# Designing a minibinder against a DC1 domain-containing protein

The target is a DC1 domain-containing protein from malvids, possibly just one domain of it.

Target sequence: MAPRTPKRRTVQHFTHIHPLTEFNSAGDFICDGCKTYGSGKTYRCEPCNYDLHDYCATCPLTLPTFIHPKHELSLVVRKQQSTRQNERACDICNESVEGLFYRCKLCEFDVHPLCAASSAREARASPCSSLGVSARSS

Starting binder sequence: GKYRLKIQFEFDVDENGDYEFTVKSAFVSGEDFEDKEEFEQLALNAVFLLAEYLEDQGSSVEEIRKKVEEGKELFLEGKISDPEFIAKILQ

Co-folded model of the target and the binder:
Amino acid sequence: MAPRTPKRRTVQHFTHIHPLTEFNSAGDFICDGCKTYGSGKTYRCEPCNYDLHDYCATCPLTLPTFIHPKHELSLVVRKQQSTRQNERACDICNESVEGLFYRCKLCEFDVHPLCAASSAREARASPCSSLGVSARSS
Amino acid sequence: GKYRLKIQFEFDVDENGDYEFTVKSAFVSGEDFEDKEEFEQLALNAVFLLAEYLEDQGSSVEEIRKKVEEGKELFLEGKISDPEFIAKILQ
Repeated sequence: MAPRTPKRRTVQHFTHIHPLTEFNSAGDFICDGCKTYGSGKTYRCEPCNYDLHDYCATCPLTLPTFIHPKHELSLVVRKQQSTRQNERACDICNESVEGLFYRCKLCEFDVHPLCAASSAREARASPCSSLGVSARSS
Repeated sequence: GKYRLKIQFEFDVDENGDYEFTVKSAFVSGEDFEDKEEFEQLALNAVFLLAEYLEDQGSSVEEIRKKVEEGKELFLEGKISDPEFIAKILQ
């Protein structure tokens, strides 16, 4: 009789007109926010086939980070009209940034939402793989 | 009662038609507004849709900036209720 499954969370995100419902993907998906792969938990609009990473659906509009302590990063959405790969790269992983990402316009520092989130966790243990060199210069 | 919505954002369009929508802050206050986070997202969605609509119409950067600022003022007055209402306004 009574279902044991808890109600799925639903979120509204400004990048999509419909509510997104918590869903566990069986395989890989592409986040329609930040345009990078994900797996596991997604927030999804089934009718629109629109998926966001858990973090992208809930990440804050501004983000202070240890990897860019001088300035807060702002959440940016970029709509690209070209079919070619863009020139912007994440300053953590060096892969392209598209759609939703964090940016410091003063320093032109760009970072994927998940790279920013992962760096916050890793800050307690070690620097991110490709970036630590610049921070050590005098 | 009444509530207040404050949004700070930037909107830029480059020569290729690529645009960047940056939301610096969004805040809603009101004593009886229990769905503030949802309302903030709906308001941001309306501003974002307006920016996309203006870009799709080929408006100049100056025209887009002006219309986004006008839309921001509507949202600052707290008159947005849901995405369906906002979509009808944009039609």

All structures and binding outcomes described here are computed predictions, not measurements.

## Round 1: p.Phe21Met

The mutation p.Phe21Met, in the binder's second strand, gives a large predicted loss. In the starting design, Phe21 rests against the target's Phe14, and its backbone hydrogen-bonds to that of the target's Val77. With methionine, the binder can no longer be placed reliably on the target. Methionine is also hydrophobic, so the flat, rigid shape of the ring probably matters. The starting design remains the running best.

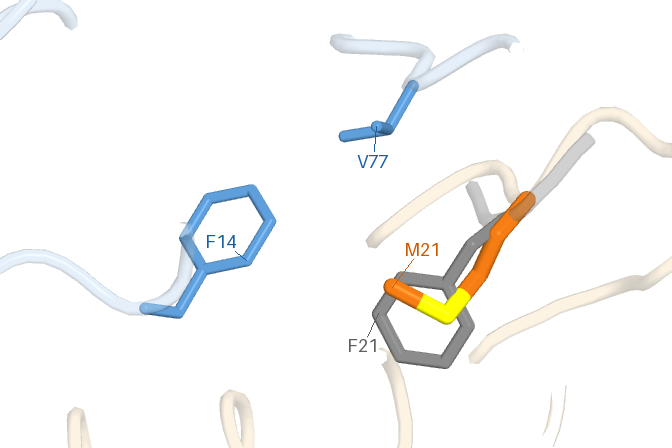
The binder's p.Phe21Met with target Phe14 and Val77, showing the old side chain in gray, the new one in orange and target residues in blue. The close-ups each come from a single predicted structure, whose polar contacts are dashed; only those that persist from model to model count as bonds in the text.

## Round 2: p.Gln41Trp

A large predicted loss follows p.Gln41Trp, in the binder's first helix. Gln41 lies against the target's Gln12 and His13 and hydrogen-bonds to the backbone of its Phe14. The tryptophan variant has no trustworthy binding geometry. A bulky double ring may be unable to fit against this loop and reproduce the bond made by a slender amide. The mutation is dropped.

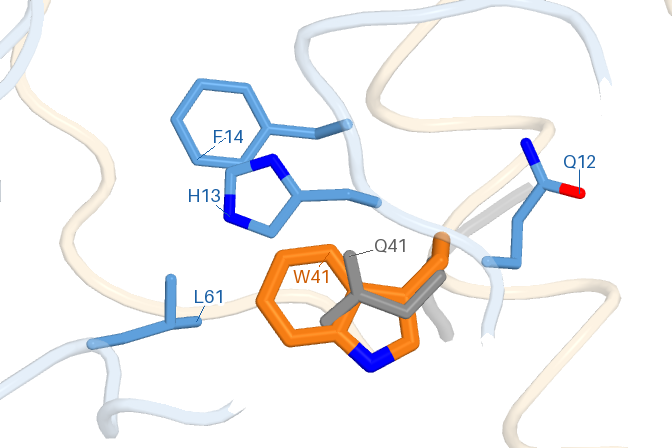
The binder's p.Gln41Trp with target Gln12, His13, Phe14 and Leu61.

## Round 3: p.Phe21Asn

Back on the second strand, p.Phe21Asn produces a large predicted loss and is discarded. Asparagine is small and polar, a poor substitute for a ring lying against the target's Phe14, and the arrangement of the complex becomes uncertain. Both asparagine and methionine retain the backbone groups that could pair with the target's Val77, which points to the aromatic side chain as the missing piece.

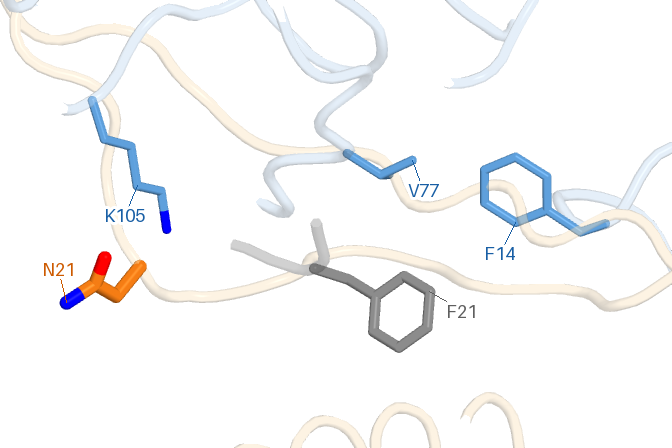
The binder's p.Phe21Asn, laid onto the earlier design's pose, with target Phe14, Val77 and Lys105.

## Round 4: p.Leu44Asn

With p.Leu44Asn, the result is a large predicted loss. From the binder's first helix, Leu44 reaches the target's Phe14 and Leu61, both hydrophobic. No dependable complex emerges with asparagine. Its short side chain would put a polar amide near those residues while offering them little hydrocarbon surface, a plausible cause. Leu44 stays.

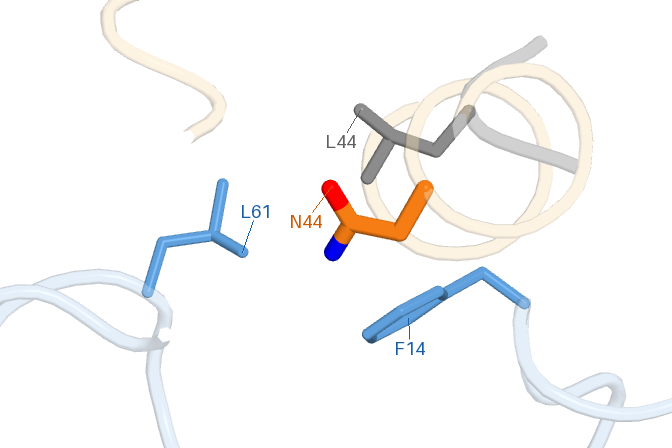
The binder's p.Leu44Asn with target Phe14 and Leu61.

## Round 5: p.Asp56Tyr

The prediction is essentially unchanged by p.Asp56Tyr, further along the binder's first helix. Neither aspartate nor tyrosine makes a lasting contact with the target. Even exchanging a charge for a large ring seems to matter little when the residue has no partner across the interface. The running best keeps Asp56.

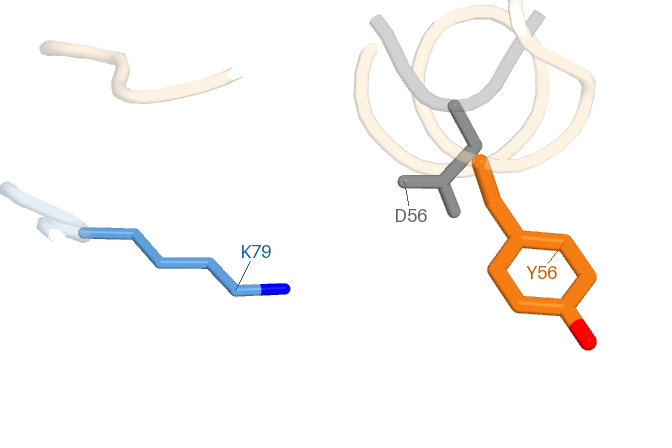
The binder's p.Asp56Tyr with target Lys79.

## Round 6: p.Glu38His

Introducing p.Glu38His brings no clear predicted gain or loss. Glu38, in the binder's first helix, leans against the target's Gln12, whereas histidine only grazes it. Since both the negative charge and some packing can go without a penalty, this contact is probably peripheral. The mutation is not adopted.

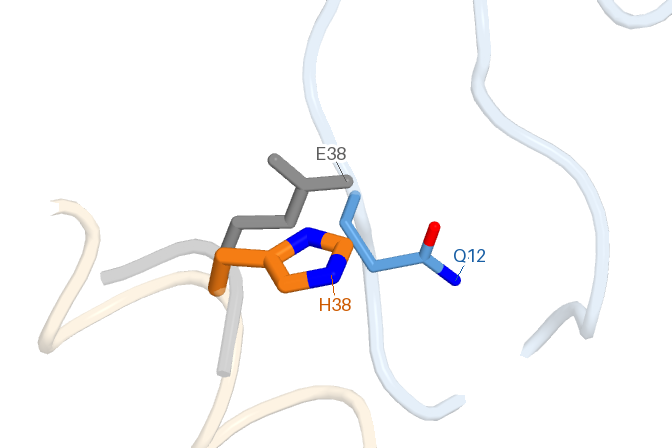
The binder's p.Glu38His with target Gln12.

## Round 7: p.Phe48Ser

For p.Phe48Ser, the predicted loss is large. Phe48 extends from the binder's first helix to cover the target's Val77, on the strand that the binder pairs with. Serine leaves the binding mode unresolved. It is much smaller and polar, so it likely exposes a hydrophobic surface and may also weaken the binder's own packing. The starting design is still the running best.

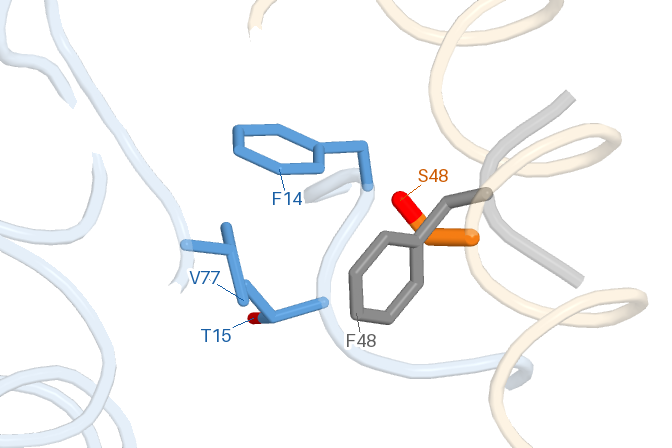
The binder's p.Phe48Ser with target Phe14, Thr15 and Val77.

## Round 8: p.Val23Pro

In the binder's second strand, p.Val23Pro yields a predicted gain. Val23 contacts the target's Leu61 and forms a backbone hydrogen bond with its Leu75. Proline has no backbone NH to donate, and that bond disappears, but its ring sits against both Leu61 and Phe14 of the target.

Nearby, the binder's Tyr19 picks up the target's Gln81, and its Thr22 meets the target's Lys105. The binder's Glu20 gives up its packing against target Arg78 and its salt bridge to target Arg88. A compact ring that fits the hydrophobic patch and stiffens the backbone may outweigh these losses. This variant becomes the running best.

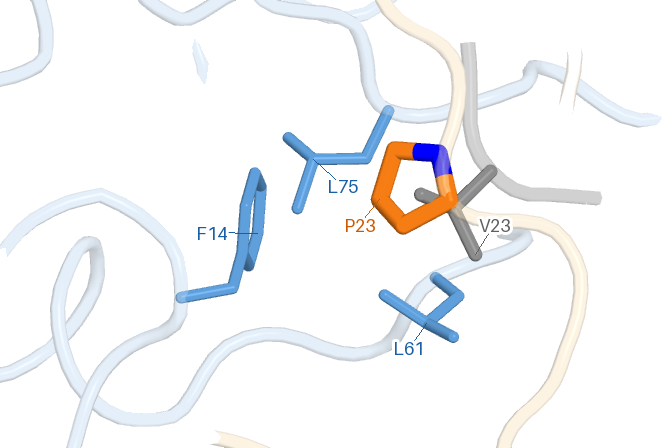
The binder's p.Val23Pro with target Phe14, Leu61 and Leu75.

## Round 9: p.Asn16Glu

The loop mutation p.Asn16Glu leads to a predicted loss. The binder's Asn16 lies against the target's Arg84, and glutamate keeps that contact while adding a salt bridge. The contacts therefore do not explain the result. Asparagine often suits tight turns, so the cost might lie in the binder's loop shape. Asn16 is retained.

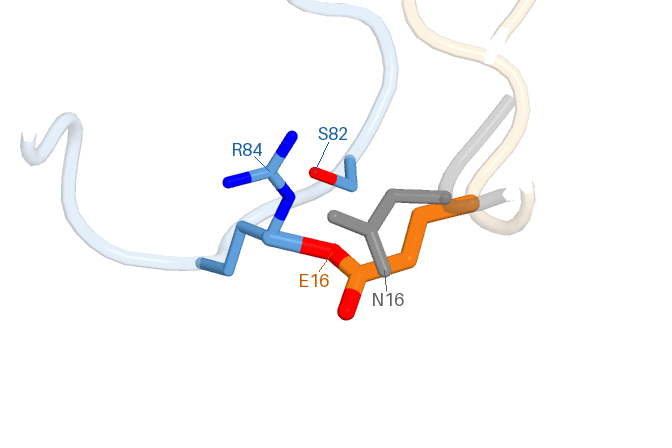
The binder's p.Asn16Glu with target Ser82 and Arg84.

## Round 10: p.Gly17Tyr

With p.Gly17Tyr, the design is predicted to do about as well as the running best. Gly17, in the binder's second strand, only brushes the target's Gln81, and tyrosine makes similarly faint contact with target Lys79 and Gln81. Meanwhile, the binder's Asp12 loses its salt bridge to the target's Lys105. The added ring apparently finds no snug site, and it is not carried forward.

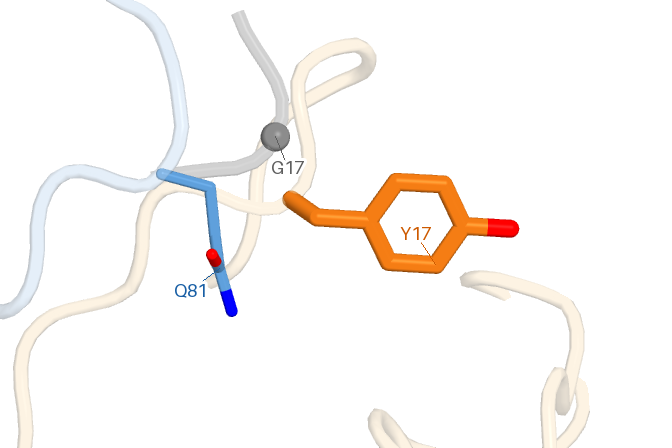
The binder's p.Gly17Tyr with target Gln81.

## Round 11: p.Glu10Phe

A predicted loss accompanies p.Glu10Phe, in the binder's first strand. Glu10 forms a salt bridge with the target's Lys105, which the uncharged phenylalanine hardly reaches. Elsewhere, the binder's Glu55 gains a salt bridge to target Lys79 and a hydrogen bond to target Gln81, while its Asn45 parts from target Ile17. Removing an acid from beside the lysine is the simplest reading of the loss. Glu10 stays.

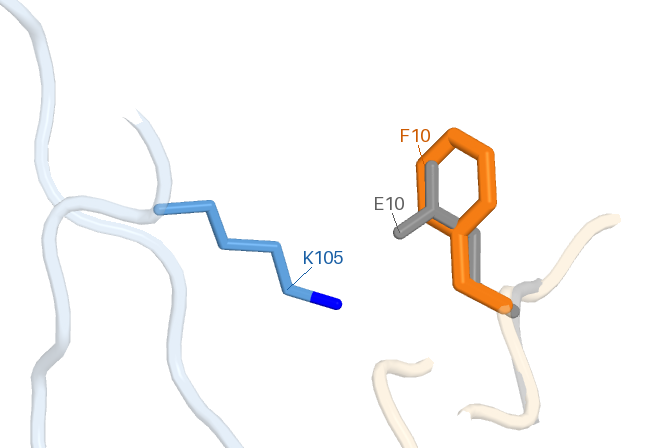
The binder's p.Glu10Phe with target Lys105.

## Round 12: p.Pro23Ile

The mutation p.Pro23Ile results in a large predicted loss. Like proline, isoleucine contacts the target's Phe14 and Leu61, and it restores the backbone bond to target Leu75. The binder's Glu20 also packs against target Arg78 and forms salt bridges with it and with target Arg88.

However, the binder's Tyr19 leaves target Gln81, and its Phe21 loses contact with target Phe14. The larger side chain may displace Phe21, whose importance rounds 1 and 3 suggest. The running best keeps proline.

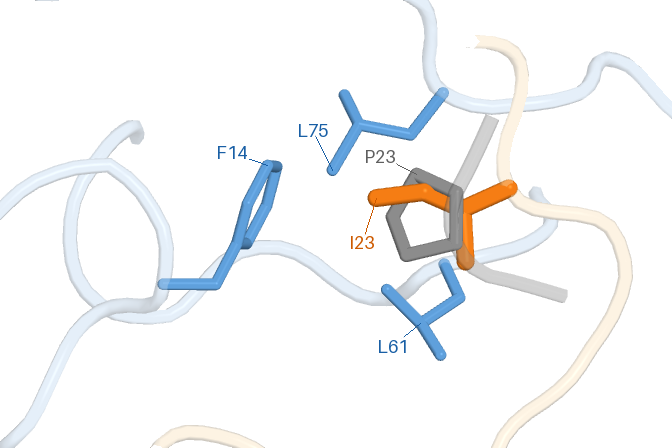
The binder's p.Pro23Ile with target Phe14, Leu61 and Leu75.

## Round 13: p.Glu84Leu

In the binder's third helix, p.Glu84Leu gives a predicted loss and is set aside. Neither side chain engages the target consistently, and the only contact change is a new hydrogen bond from the binder's Glu55 to the target's Gln81. The interface offers no explanation, though an effect on the binder's own fold or charge is possible.

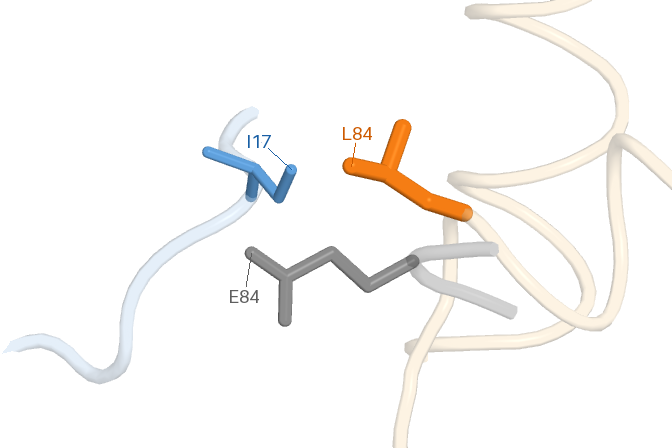
The binder's p.Glu84Leu with target Ile17.

## Round 14: p.Glu38Gln

The predicted outcome of p.Glu38Gln is neutral. Glutamine has nearly the shape of glutamate without its charge, and it rests against the target's Gln12 just as the binder's Glu38 does. Together with the histidine variant, this suggests that the position does not need an acid. The running best is unchanged.

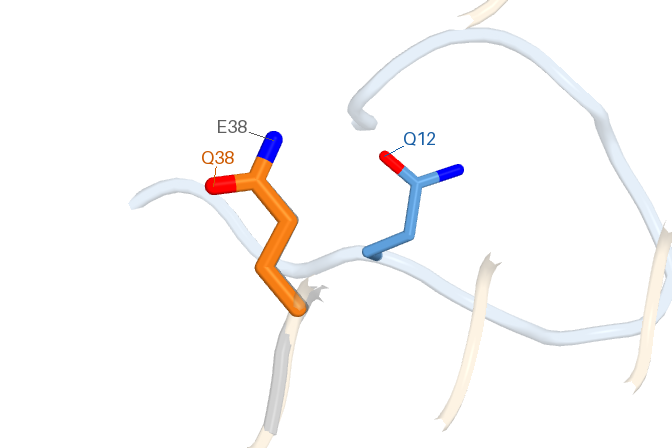
The binder's p.Glu38Gln with target Gln12.

## Round 15: p.Pro23Leu

Making p.Pro23Leu causes a large predicted loss. Leucine keeps proline's contacts with the target's Phe14 and Leu61 and regains the backbone bond to its Leu75, while the binder's Glu20 settles against target Arg78. As with isoleucine, though, the binder's Phe21 separates from target Phe14.

That contact survives with the smaller valine and proline, which supports the inference that extra bulk here crowds out a more valuable interaction. Pro23 is kept.

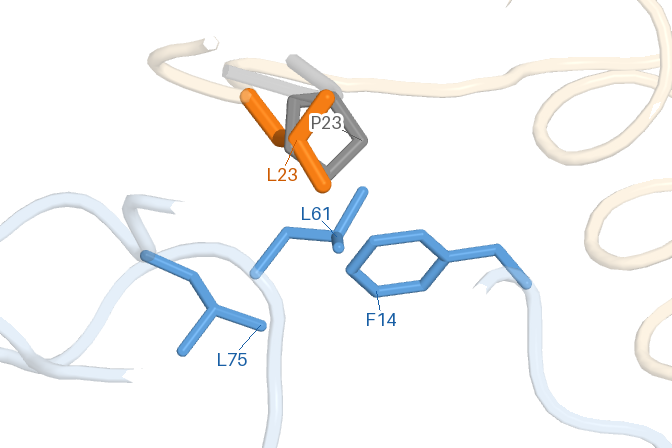
The binder's p.Pro23Leu with target Phe14, Leu61 and Leu75.

## Round 16: p.Leu44Arg

Little predicted change comes from p.Leu44Arg. In the running best, the binder's Leu44 touches the target's Phe14, whereas arginine lies against the target's Leu61. The rest of the helix changes partners too. The binder's Phe48 gains target Phe14, its Leu49 gains target His16, and its Glu55 forms a salt bridge with target Lys79. The binder's Glu38 and Gln41 both leave target Gln12, and Gln41 loses its bond to the backbone of target Phe14.

These shifts appear to balance. Arginine's long hydrocarbon stem may supply packing that asparagine cannot, although round 4 uses a design without Pro23. The mutation is not adopted.

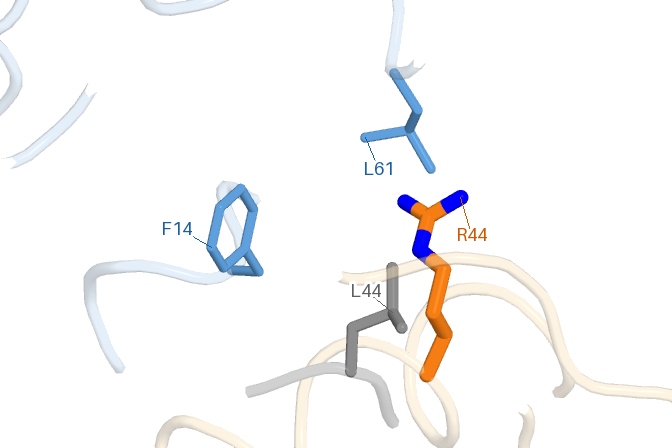
The binder's p.Leu44Arg with target Phe14 and Leu61.

## Round 17: p.Asp12Glu

In the binder's first strand, p.Asp12Glu produces a predicted gain. Both aspartate and glutamate form a salt bridge with the target's Lys105, so the kind of contact does not account for the difference. Glutamate's additional methylene may let it reach the lysine more comfortably, and it generally suits strands better than aspartate. This variant becomes the running best.

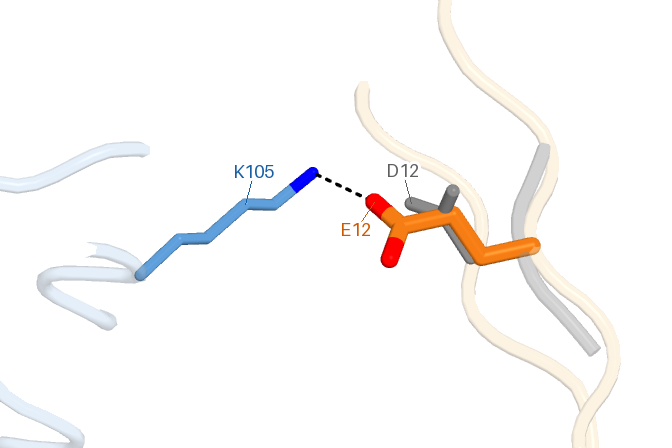
The binder's p.Asp12Glu with target Lys105.

## The final design

The best design overall carries p.Val23Pro and p.Asp12Glu. It shows a large predicted gain over the start, and its interface is modelled with confidence.

Final binder sequence: GKYRLKIQFEFEVDENGDYEFTPKSAFVSGEDFEDKEEFEQLALNAVFLLAEYLEDQGSSVEEIRKKVEEGKELFLEGKISDPEFIAKILQ

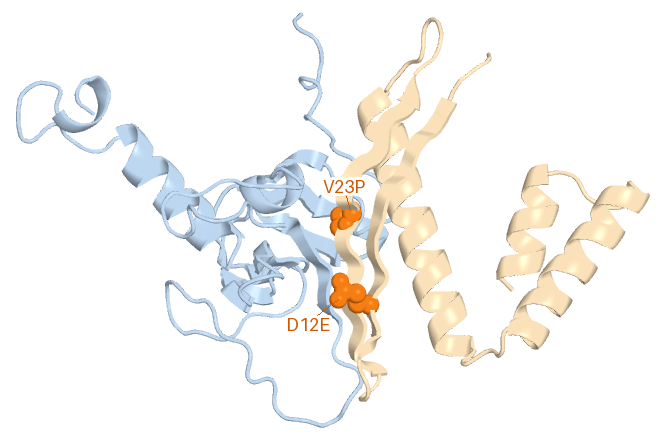
The whole final complex, with the target in pale blue, the binder in pale orange and the side chains that differ from the start as orange spheres.

## What this target wants from a binder

The predictions favor a strand that pairs with the target, backed by a helix that helps cover its Phe14, Leu61 and Val77. The binder's Tyr19 and Phe21 make the backbone bonds, to target Lys79 and Val77 respectively. The preferred binder side chains are an aromatic ring at 21, a compact proline at 23 and a large hydrophobic residue such as phenylalanine at 48. Position 44 accepts leucine or arginine, probably for their hydrocarbon surface.

Around this core, the predictions favor glutamates at binder positions 10 and 12, facing target Lys105, and glutamine at 41, bonding to the backbone of target Phe14. In the final model, the binder's Asn45 also bonds to that backbone, and its Asp18 and Glu20 form salt bridges with target Arg78 and Arg103 respectively, though none of these binder positions is tested by mutation. Binder positions 17, 38 and 56 tolerate the substitutions tried.

The predictions argue against removing the binder's rings at 21 or 48, adding bulk at 23 or 41, placing a short polar residue at 44, or removing the acid at 10. They also prefer the original Asn16 and Glu84, for reasons the contacts leave open. An added salt bridge or hydrogen bond is no guarantee of a predicted gain, especially when it comes at the expense of the binder's Phe21 resting against the target's Phe14.